Interviewer: The target is prefoldin beta-like protein: MADQRAHMQSLTDEYQGLQTELTTLISARQKLESQQQENASVKKEFKDLDDDAKIYKLVGPVLLKQETSEAKSTVEGRLEYIEKEIKRIEESIKGIQEKSEGKKMQIMQLQNQMQPAQP

The starting binder is a nanobody: DVQLVESGGGLVQPGGSLRLSCAASGDGAKFYIMGWYRQAPGKQRELVATITSGGIKNYADSVKGRFTISRDNAKNTVYLQMNSLRPEDTAVYYCNAFAILVRHIFREYWGQGTLVTVSS

The predicted pose of the binder on its target:
């Protein structure tokens, strides 16, 4: 009786922890997806940049003119980083969902063991 | 792409007032610095005023106390209120803006200009 209740409490705590972690990861994915959508229009603008484009980089308090090729490389690097981070978070979400399902099944199995037999 | 469109120029008597507007087109564009420059015939383009997205303003000495810059970040619009106009203020006034591409990287845009003539 006491061992089964402690085991059930432990499984429930672990499941709740996984749900909290999942919520955190979903929120982080939503933020990155928002950043990706905003940056998609920037990527389109950089696709069409000509050599006449006047690009500046802020270094401390000073705006310094940038070569277009350097500016393109910087923007593309940031967009690639965001894409990779979204993929990494999606893999983590999948892993947490699988662990949560496993804990849910363990909880259901323990609940069934605790049910009285039918007459 | 961004386009800057100035309006509000015209002919005005000395001591009069005009209000210039510059609207920036482009869905999702955000601007760090917007401002006004002017160029009189045969002279180099000179700074008149700038304003940051946080509201920090800077003015050329020749217009301090007479001109006021303001902006509406929601409309991507910058304004120049010009009071106590003098013949020396006669020029083509150009809108200037720095669009944010990514953190610390900006693209500069210019409008086509609006003529202000201060004459009797």
């Amino acid at each position: 009786m006491a061992d089964q209740r402690a085991h059930m409490q432990s499984l429930t705590d672990e499941y709740q922890g996984l749900q909290t972690e999942l919520t955190t990861l979903i929120s982080a994915r939503q933020k990155l997806e928002s950043q990706q959508q905003e940056n998609a229009s920037v990527k389109k603008e950089f696709k069409d940049l000509d050599d006449d484009a006047k690009i500046y980089k802020l270094v401390g308090p000073v705006l310094l003119k940038q070569e277009t090729s350097e500016a393109k490389s910087t923007v593309e690097g940031r967009l690639e980083y965001i894409e990779k981070e979204i993929k990494r978070i999606e893999e983590s979400i999948k892993g947490i969902q699988e662990k949560s399902e496993g804990k849910k099944m363990q909880i259901m199995q323990l609940q069934n063991q605790m049910q009285p037999a039918q007459p | 792409d961004v386009q800057l469109v100035e309006s509000g120029g015209g002919l005005v008597q000395p001591g009069g007032s005009l209000r210039l507007s510059c609207a920036a087109s482009g869905d999702g564009a955000k601007f760090y610095i917007m401002g006004w420059y002017r160029q009189a015939p045969g002279k180099q383009r000179e700074l008149v005023a700038t304003i940051t997205s946080g509201g920090i303003k800077n003015y050329a000495d020749s217009v301090k106390g007479r001109f006021t810059i303001s902006r509406d970040n929601a409309k991507n619009t910058v304004y120049l209120q010009m009071n106590s106009l003098r013949p020396e203020d006669t020029a083509v006034y150009y809108c200037n803006a720095f669009a944010i591409l990514v953190r610390h990287i900006f693209r500069e845009y210019w409008g086509q200009g609006t003529l202000v003539t201060v004459s009797s």

Where do they meet?

Designer: The binder's CDR3 loop pairs with a target strand, making backbone hydrogen bonds to K54, Y56 and L58, and reaches the target's helices at F46, V75 and R78. Numbering is sequential along each chain. Every structure and binding outcome here is computed rather than measured.

Interviewer: Binder F98 rests against target Y56 and L63. Tell me what F98A does to affinity.

Designer: Lowers it, by prediction. No reliable pose emerges, probably because alanine is too small to cover that hydrophobic patch.

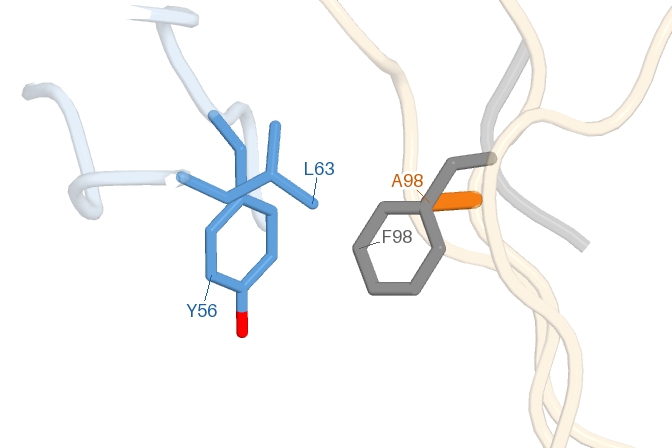
F98A beside target Y56 and L63, with the old side chain gray, the new one orange and target residues blue. Here and below, any dashes link polar atoms that lie close in one sampled model; the description keeps to bonds found in a majority of the models.

Interviewer: Binder H104 pairs with the backbone of target L58. Does H104G weaken or strengthen binding?

Designer: Neither; predicted binding is steady. Glycine keeps that bond, which needs no side chain, and binder R103 gains a backbone hydrogen bond to target R78. The start remains the baseline.

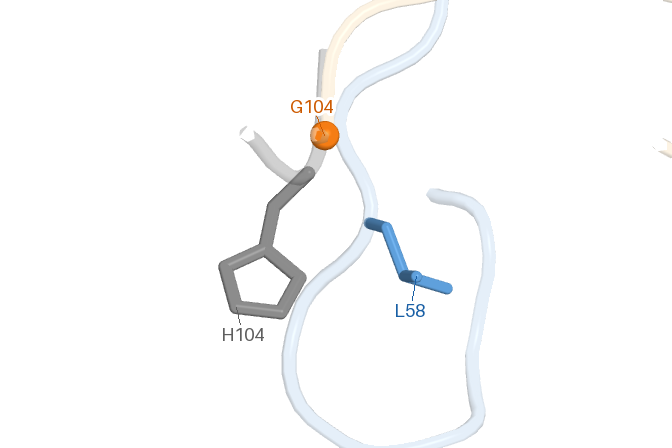
H104G beside target L58.

Interviewer: Binder F98 touches target Y56 and L63, and I105 touches target K57. Is binding worse or better with F98W and I105V?

Designer: Worse in the model, with no dependable pose. Tryptophan may crowd the patch, or valine may fall short.

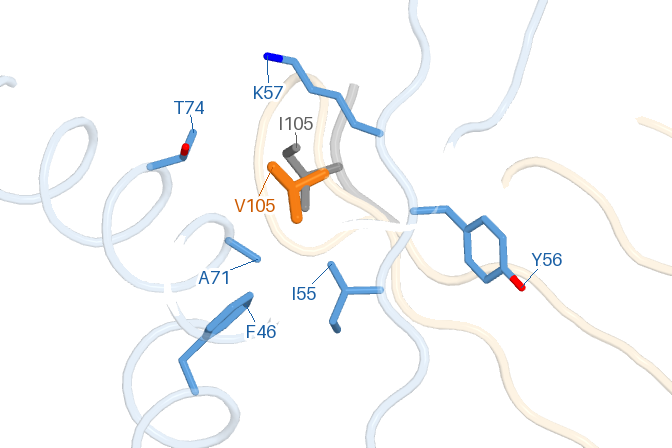
I105V overlaid on the earlier pose, near target F46, I55 and K57.

Interviewer: Binder E108 pairs with target K54 and lies against K54 and Y56. Would E108M bind better or worse than the baseline?

Designer: About the same is predicted, so E108 stays. Methionine makes the same contacts, suggesting the charge matters little here.

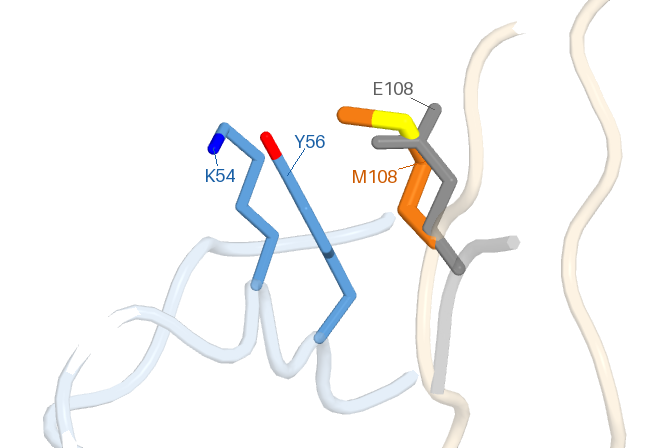
E108M beside target K54 and Y56.

Interviewer: Binder L101 meets target F46, R107 meets L49 and I55, and H104 and E108 pair with the target strand. Do L101M, H104F, R107F and E108D push affinity up or down?

Designer: Down, as computed. The binder cannot be placed confidently, so the contacts identify no culprit.

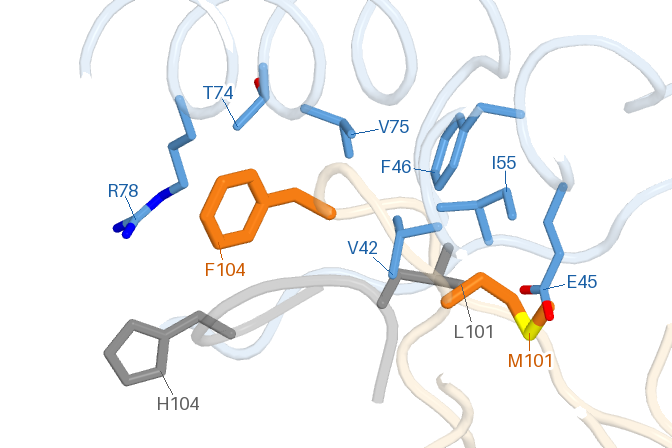
H104F and L101M overlaid on the earlier pose, near target F46, V75 and R78.

Interviewer: Binder I105 touches target K57, while F106 pairs with target Y56 and covers L58 and L63. Would it bind better or worse after I105M and F106L?

Designer: Better, the model says, and this becomes the baseline. M105 nestles among target F46, I55, A71, T74 and V75. L106 keeps the backbone bond and the L63 contact, and binder E108 gains a hydrogen bond to target Y56. Flexible methionine plausibly fills a pocket between strand and helices, though neither mutation is isolated.

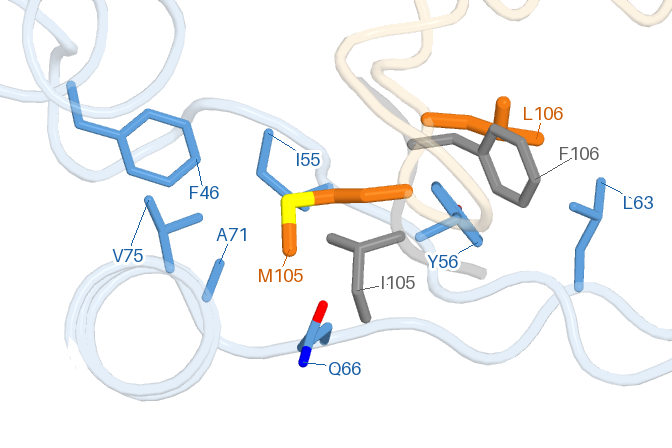
I105M and F106L among target F46, I55, L63 and V75.

Interviewer: Binder R103 now grazes target R78, while R107 forms a salt bridge with target D50 and touches I55. What do R103K and R107E do to affinity?

Designer: They lower predicted affinity sharply, leaving no trustworthy pose. Glutamate may repel target D50, although R103K could contribute.

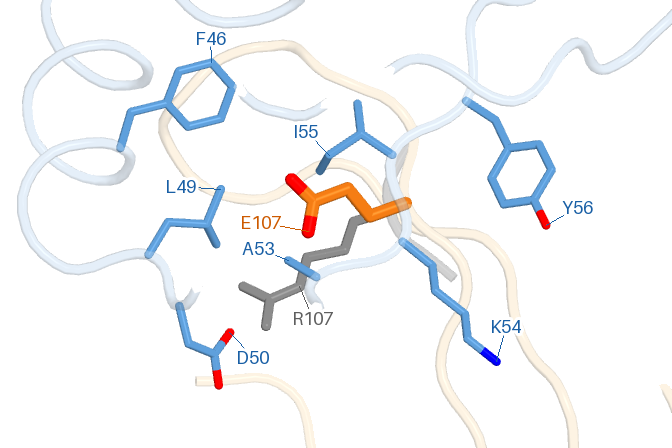
R107E overlaid on the earlier pose, near target L49, D50 and I55.

Interviewer: Binder V102 sits against target V42, and R107 against D50 and I55. Do V102N and R107I weaken or strengthen binding?

Designer: They weaken it in the model, and the pose is uncertain. A polar group against V42 or the loss of arginine's charge could explain it.

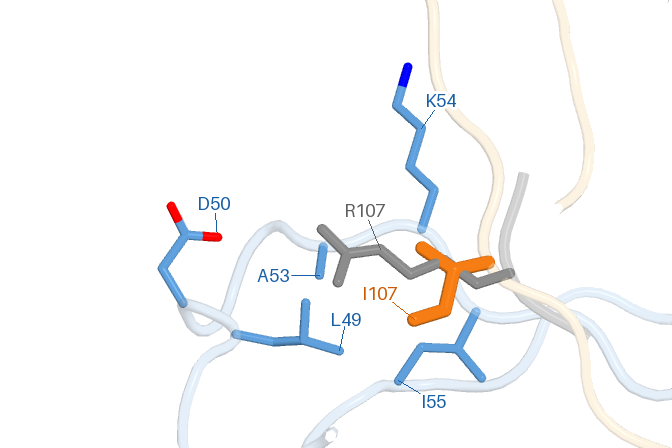
R107I near target L49, D50 and I55.

Interviewer: Binder L106 pairs with target Y56 and touches L63. Is binding worse or better with L106I?

Designer: Better, by prediction, so it is carried forward. Isoleucine keeps both contacts and adds target L58. Binder Y32 now meets target L63, V102 meets N39, and Y109 hydrogen-bonds to E45. A beta-branched side chain may suit the strand pairing in this particular design.

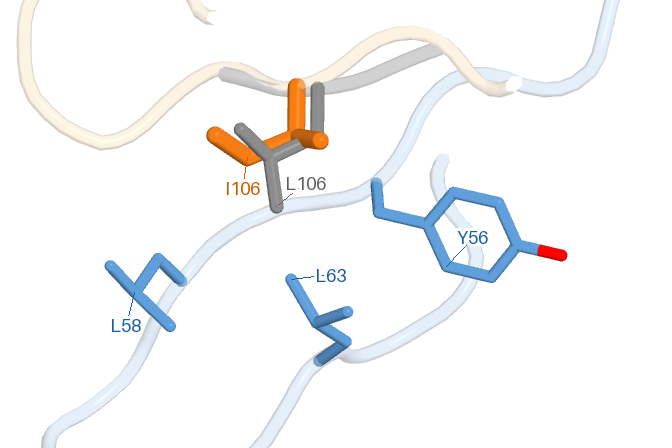
L106I beside target Y56, L58 and L63.

Interviewer: Binder Y32 and I106 touch target L58 and L63, F98 touches Y56 and L63, and L101 touches V42 and F46. Would a variant with Y32D, F98L, L101F and I106Y bind better or worse than the baseline?

Designer: Far worse, as modelled. Y106 keeps its position's contacts and F101 lies against target E45, F46, L49 and I55, but D32 loses steady contact and L98 only grazes L63. Removing two rings from the strand patch may be the cost.

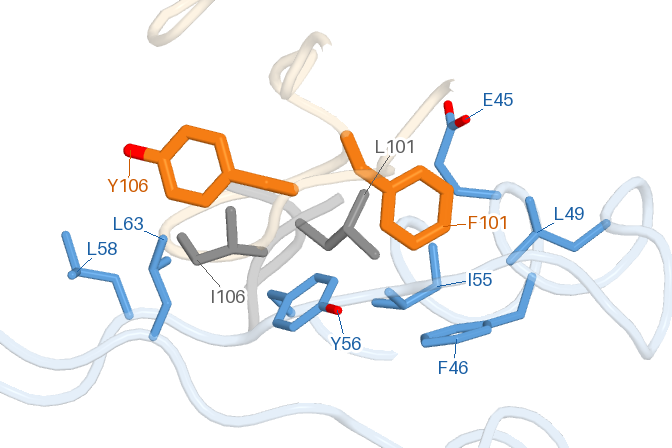
I106Y and L101F near target F46, I55, Y56 and L63.

Interviewer: Binder F98 and L101 hold their hydrophobic contacts, R103 has a backbone hydrogen bond to target R78, and Y109 bonds to target E45. Do F98L, L101K, R103Y and Y109R push affinity up or down?

Designer: Far down in the prediction, with no convincing pose. Lysine's charge beside target V42 and F46 is one suspect among several.

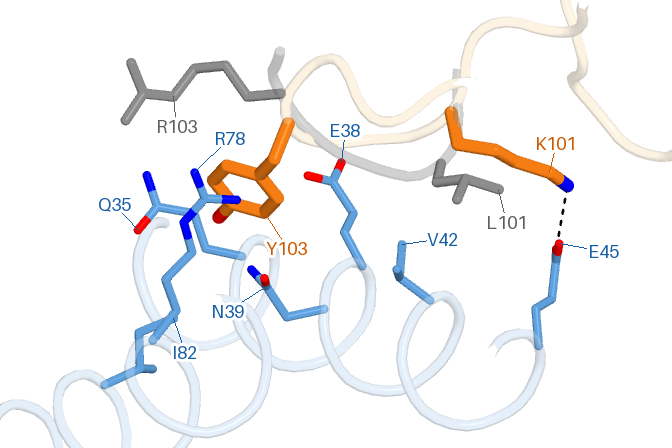
R103Y and L101K near target V42, E45 and R78.

Interviewer: Binder F98 covers target Y56 and L63, A99 has no stable contact, V102 touches target E38, N39 and V42, and H104 pairs with L58. Would it bind better or worse after F98Y, A99R, V102L and H104D?

Designer: Better, as computed, and all four enter the baseline. Y98 and L102 keep the same partners. R99 forms a salt bridge with target E45, and D104, still paired with L58, forms one with target R78, which loses its bond to binder R103. Complementary charges probably help, but no single mutation can take the credit.

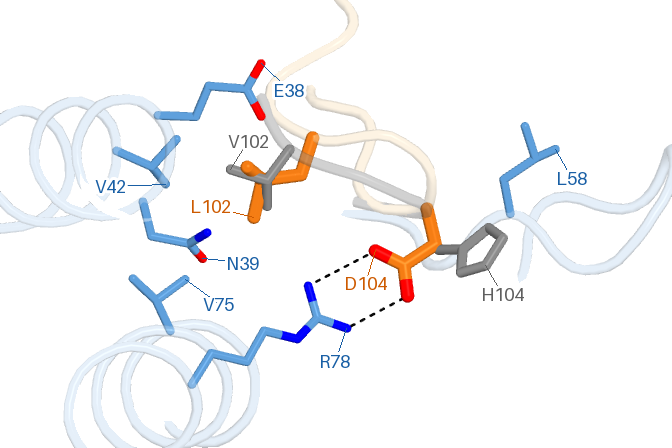
V102L and H104D near target E38, V42, L58 and R78.

Interviewer: Binder Y98 and I106 sit on the strand patch, D104 bridges to target R78, and Y109 bonds to target E45. Tell me what Y98F, D104I, I106T and Y109K do to affinity.

Designer: They lower it greatly in the model, which finds no secure pose. Losing aspartate's charge and making position 106 more polar are plausible causes.

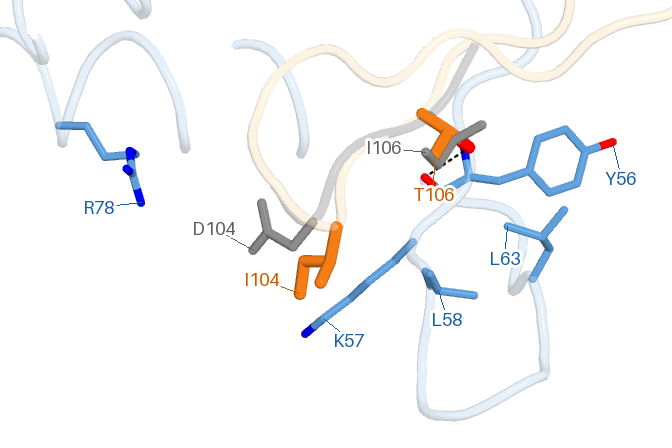
I106T and D104I near target Y56, L63 and R78.

Interviewer: Binder Y98 touches target Y56 and L63, L101 touches F46, R103 brushes L58, and Y109 bonds to E45. Do Y98N, L101Y, R103K and Y109H weaken or strengthen binding?

Designer: They weaken predicted binding. Y101 lies against target V42, E45 and F46 and hydrogen-bonds to E45, while K103 still brushes L58. However, N98 hardly reaches L63, H109 loses contact, and binder E108 lets go of target Y56. Uncovering Y56 may outweigh the gains.

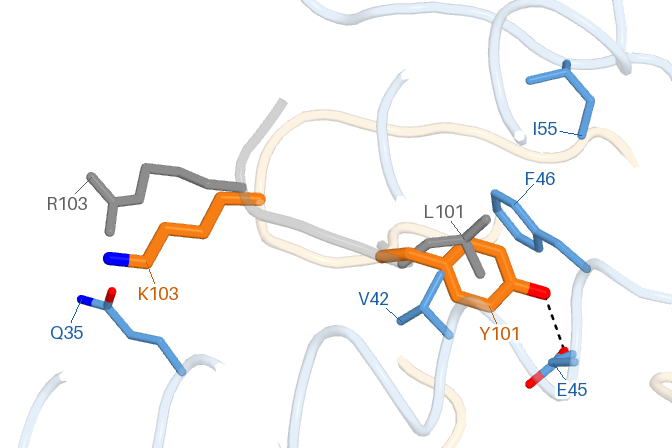
L101Y and R103K near target V42, E45 and F46.

Interviewer: Binder I106 now pairs with target Y56 and touches L63. Is binding worse or better with I106L?

Designer: Neither; the prediction is about unchanged, and the baseline stays. Leucine keeps both contacts, though binder Y109 loses its bond to target E45. Isoleucine's earlier advantage seems to depend on its neighbours.

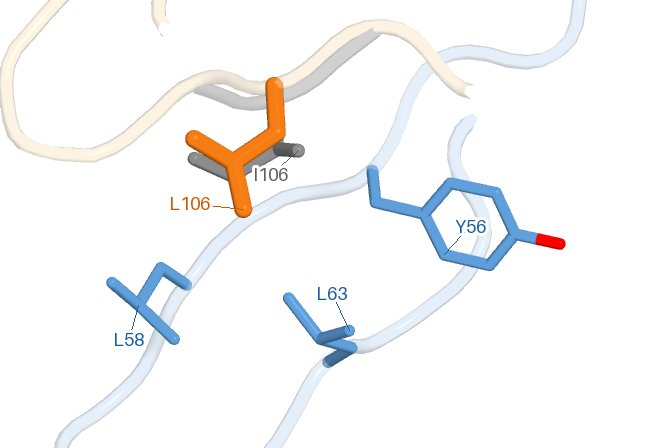
I106L beside target Y56, L58 and L63.

Interviewer: Binder I33 and I100 have no stable target contact, R103 brushes target L58, and I106 meets Y56 and L63. Would a variant with I33L, I100T, R103P and I106L bind better or worse than the baseline?

Designer: Better, by prediction, so all are kept. L106 stays paired and covers target L58 and L63. L33 grazes L63, P103 grazes E38 and L58, and T100 has no steady partner, while binder E108 and Y109 lose hydrogen bonds to target Y56 and E45. These contacts don't explain the gain, though proline might stiffen the loop.

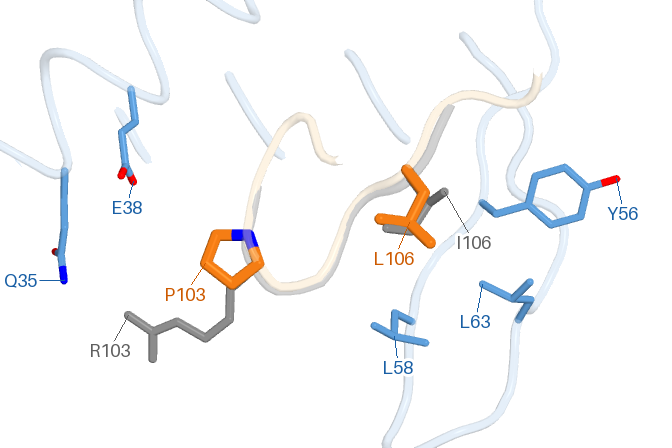
I106L and R103P near target E38, Y56, L58 and L63.

Interviewer: Binder L102 touches target E38, N39 and V42, P103 grazes E38 and L58, and D104 binds L58 and R78. Binder R107 now bridges to target E45 and lies along L49 and I55. Do L102F, P103M, D104G and R107H push affinity up or down?

Designer: Steeply down, as modelled. F102 shifts to target Q35, N39, R78 and I82, M103 meets T74 and R78, and H107 keeps L49 and I55. Both salt bridges vanish, as does the backbone bond at 104. Glycine kept that bond in an earlier step, so the combination probably displaces the loop.

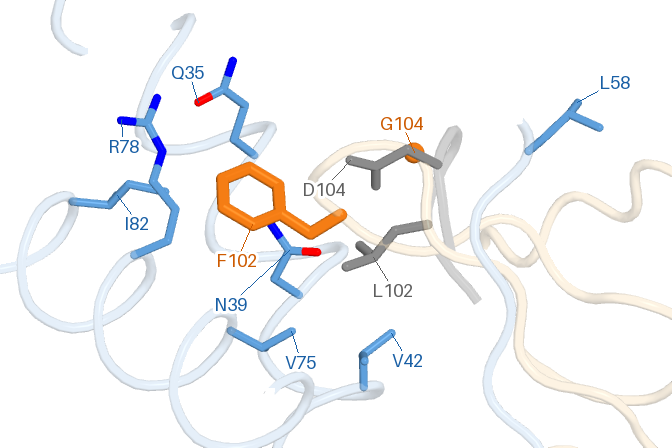
L102F and D104G near target N39, L58, R78 and I82.

Interviewer: With binder R107 against target E45, L49 and I55, would it bind better or worse after R107G alone?

Designer: Much worse, the model says. Glycine only skims target K54 and I55, binder L101 loses target F46, and M105 loses T74. Arginine seems to supply both a charge and a long packing surface that supports its neighbours.

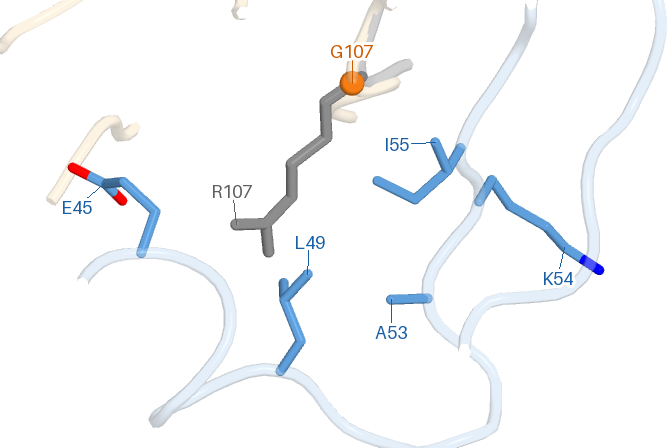
R107G near target E45, L49 and I55.

Interviewer: Which design comes out best overall?

Designer: The one carrying I33L, F98Y, A99R, I100T, V102L, R103P, H104D, I105M and F106L. Its predicted binding is far better than the start's, with moderate confidence in the interface. Its sequence is: DVQLVESGGGLVQPGGSLRLSCAASGDGAKFYLMGWYRQAPGKQRELVATITSGGIKNYADSVKGRFTISRDNAKNTVYLQMNSLRPEDTAVYYCNAYRTLLPDMLREYWGQGTLVTVSS

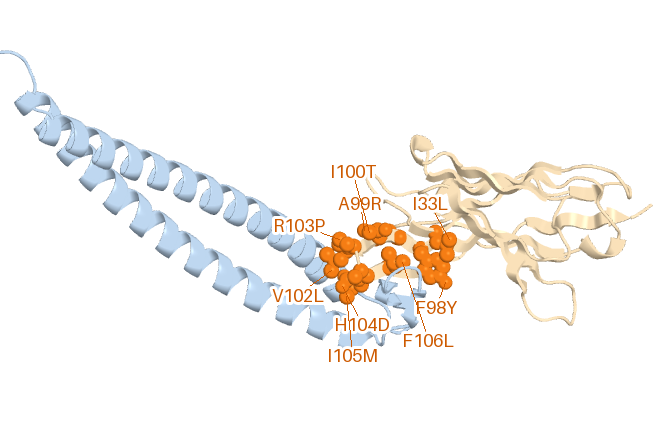
The final complex, with the target pale blue, the binder pale orange and side chains that differ from the start as orange spheres.

Interviewer: What does this target want from a binder?

Designer: The predictions favor a CDR3 whose backbone at 104, 106 and 108 pairs with target L58, Y56 and K54. Around that, they favor phenylalanine or tyrosine at 98 over target Y56 and L63, methionine at 105 between strand and helices, leucine or isoleucine at 106, and aliphatic side chains at 101 and 102 near target V42 and F46. They also favor matched charges, with arginines at 99 and 107 near target E45 and aspartate at 104 facing target R78, though many of these preferences come from grouped mutations.

They most clearly disfavor stripping the side chain from 98 or 107. Less certainly, they argue against an acid at 107 and against small polar or charged residues on the hydrophobic patches.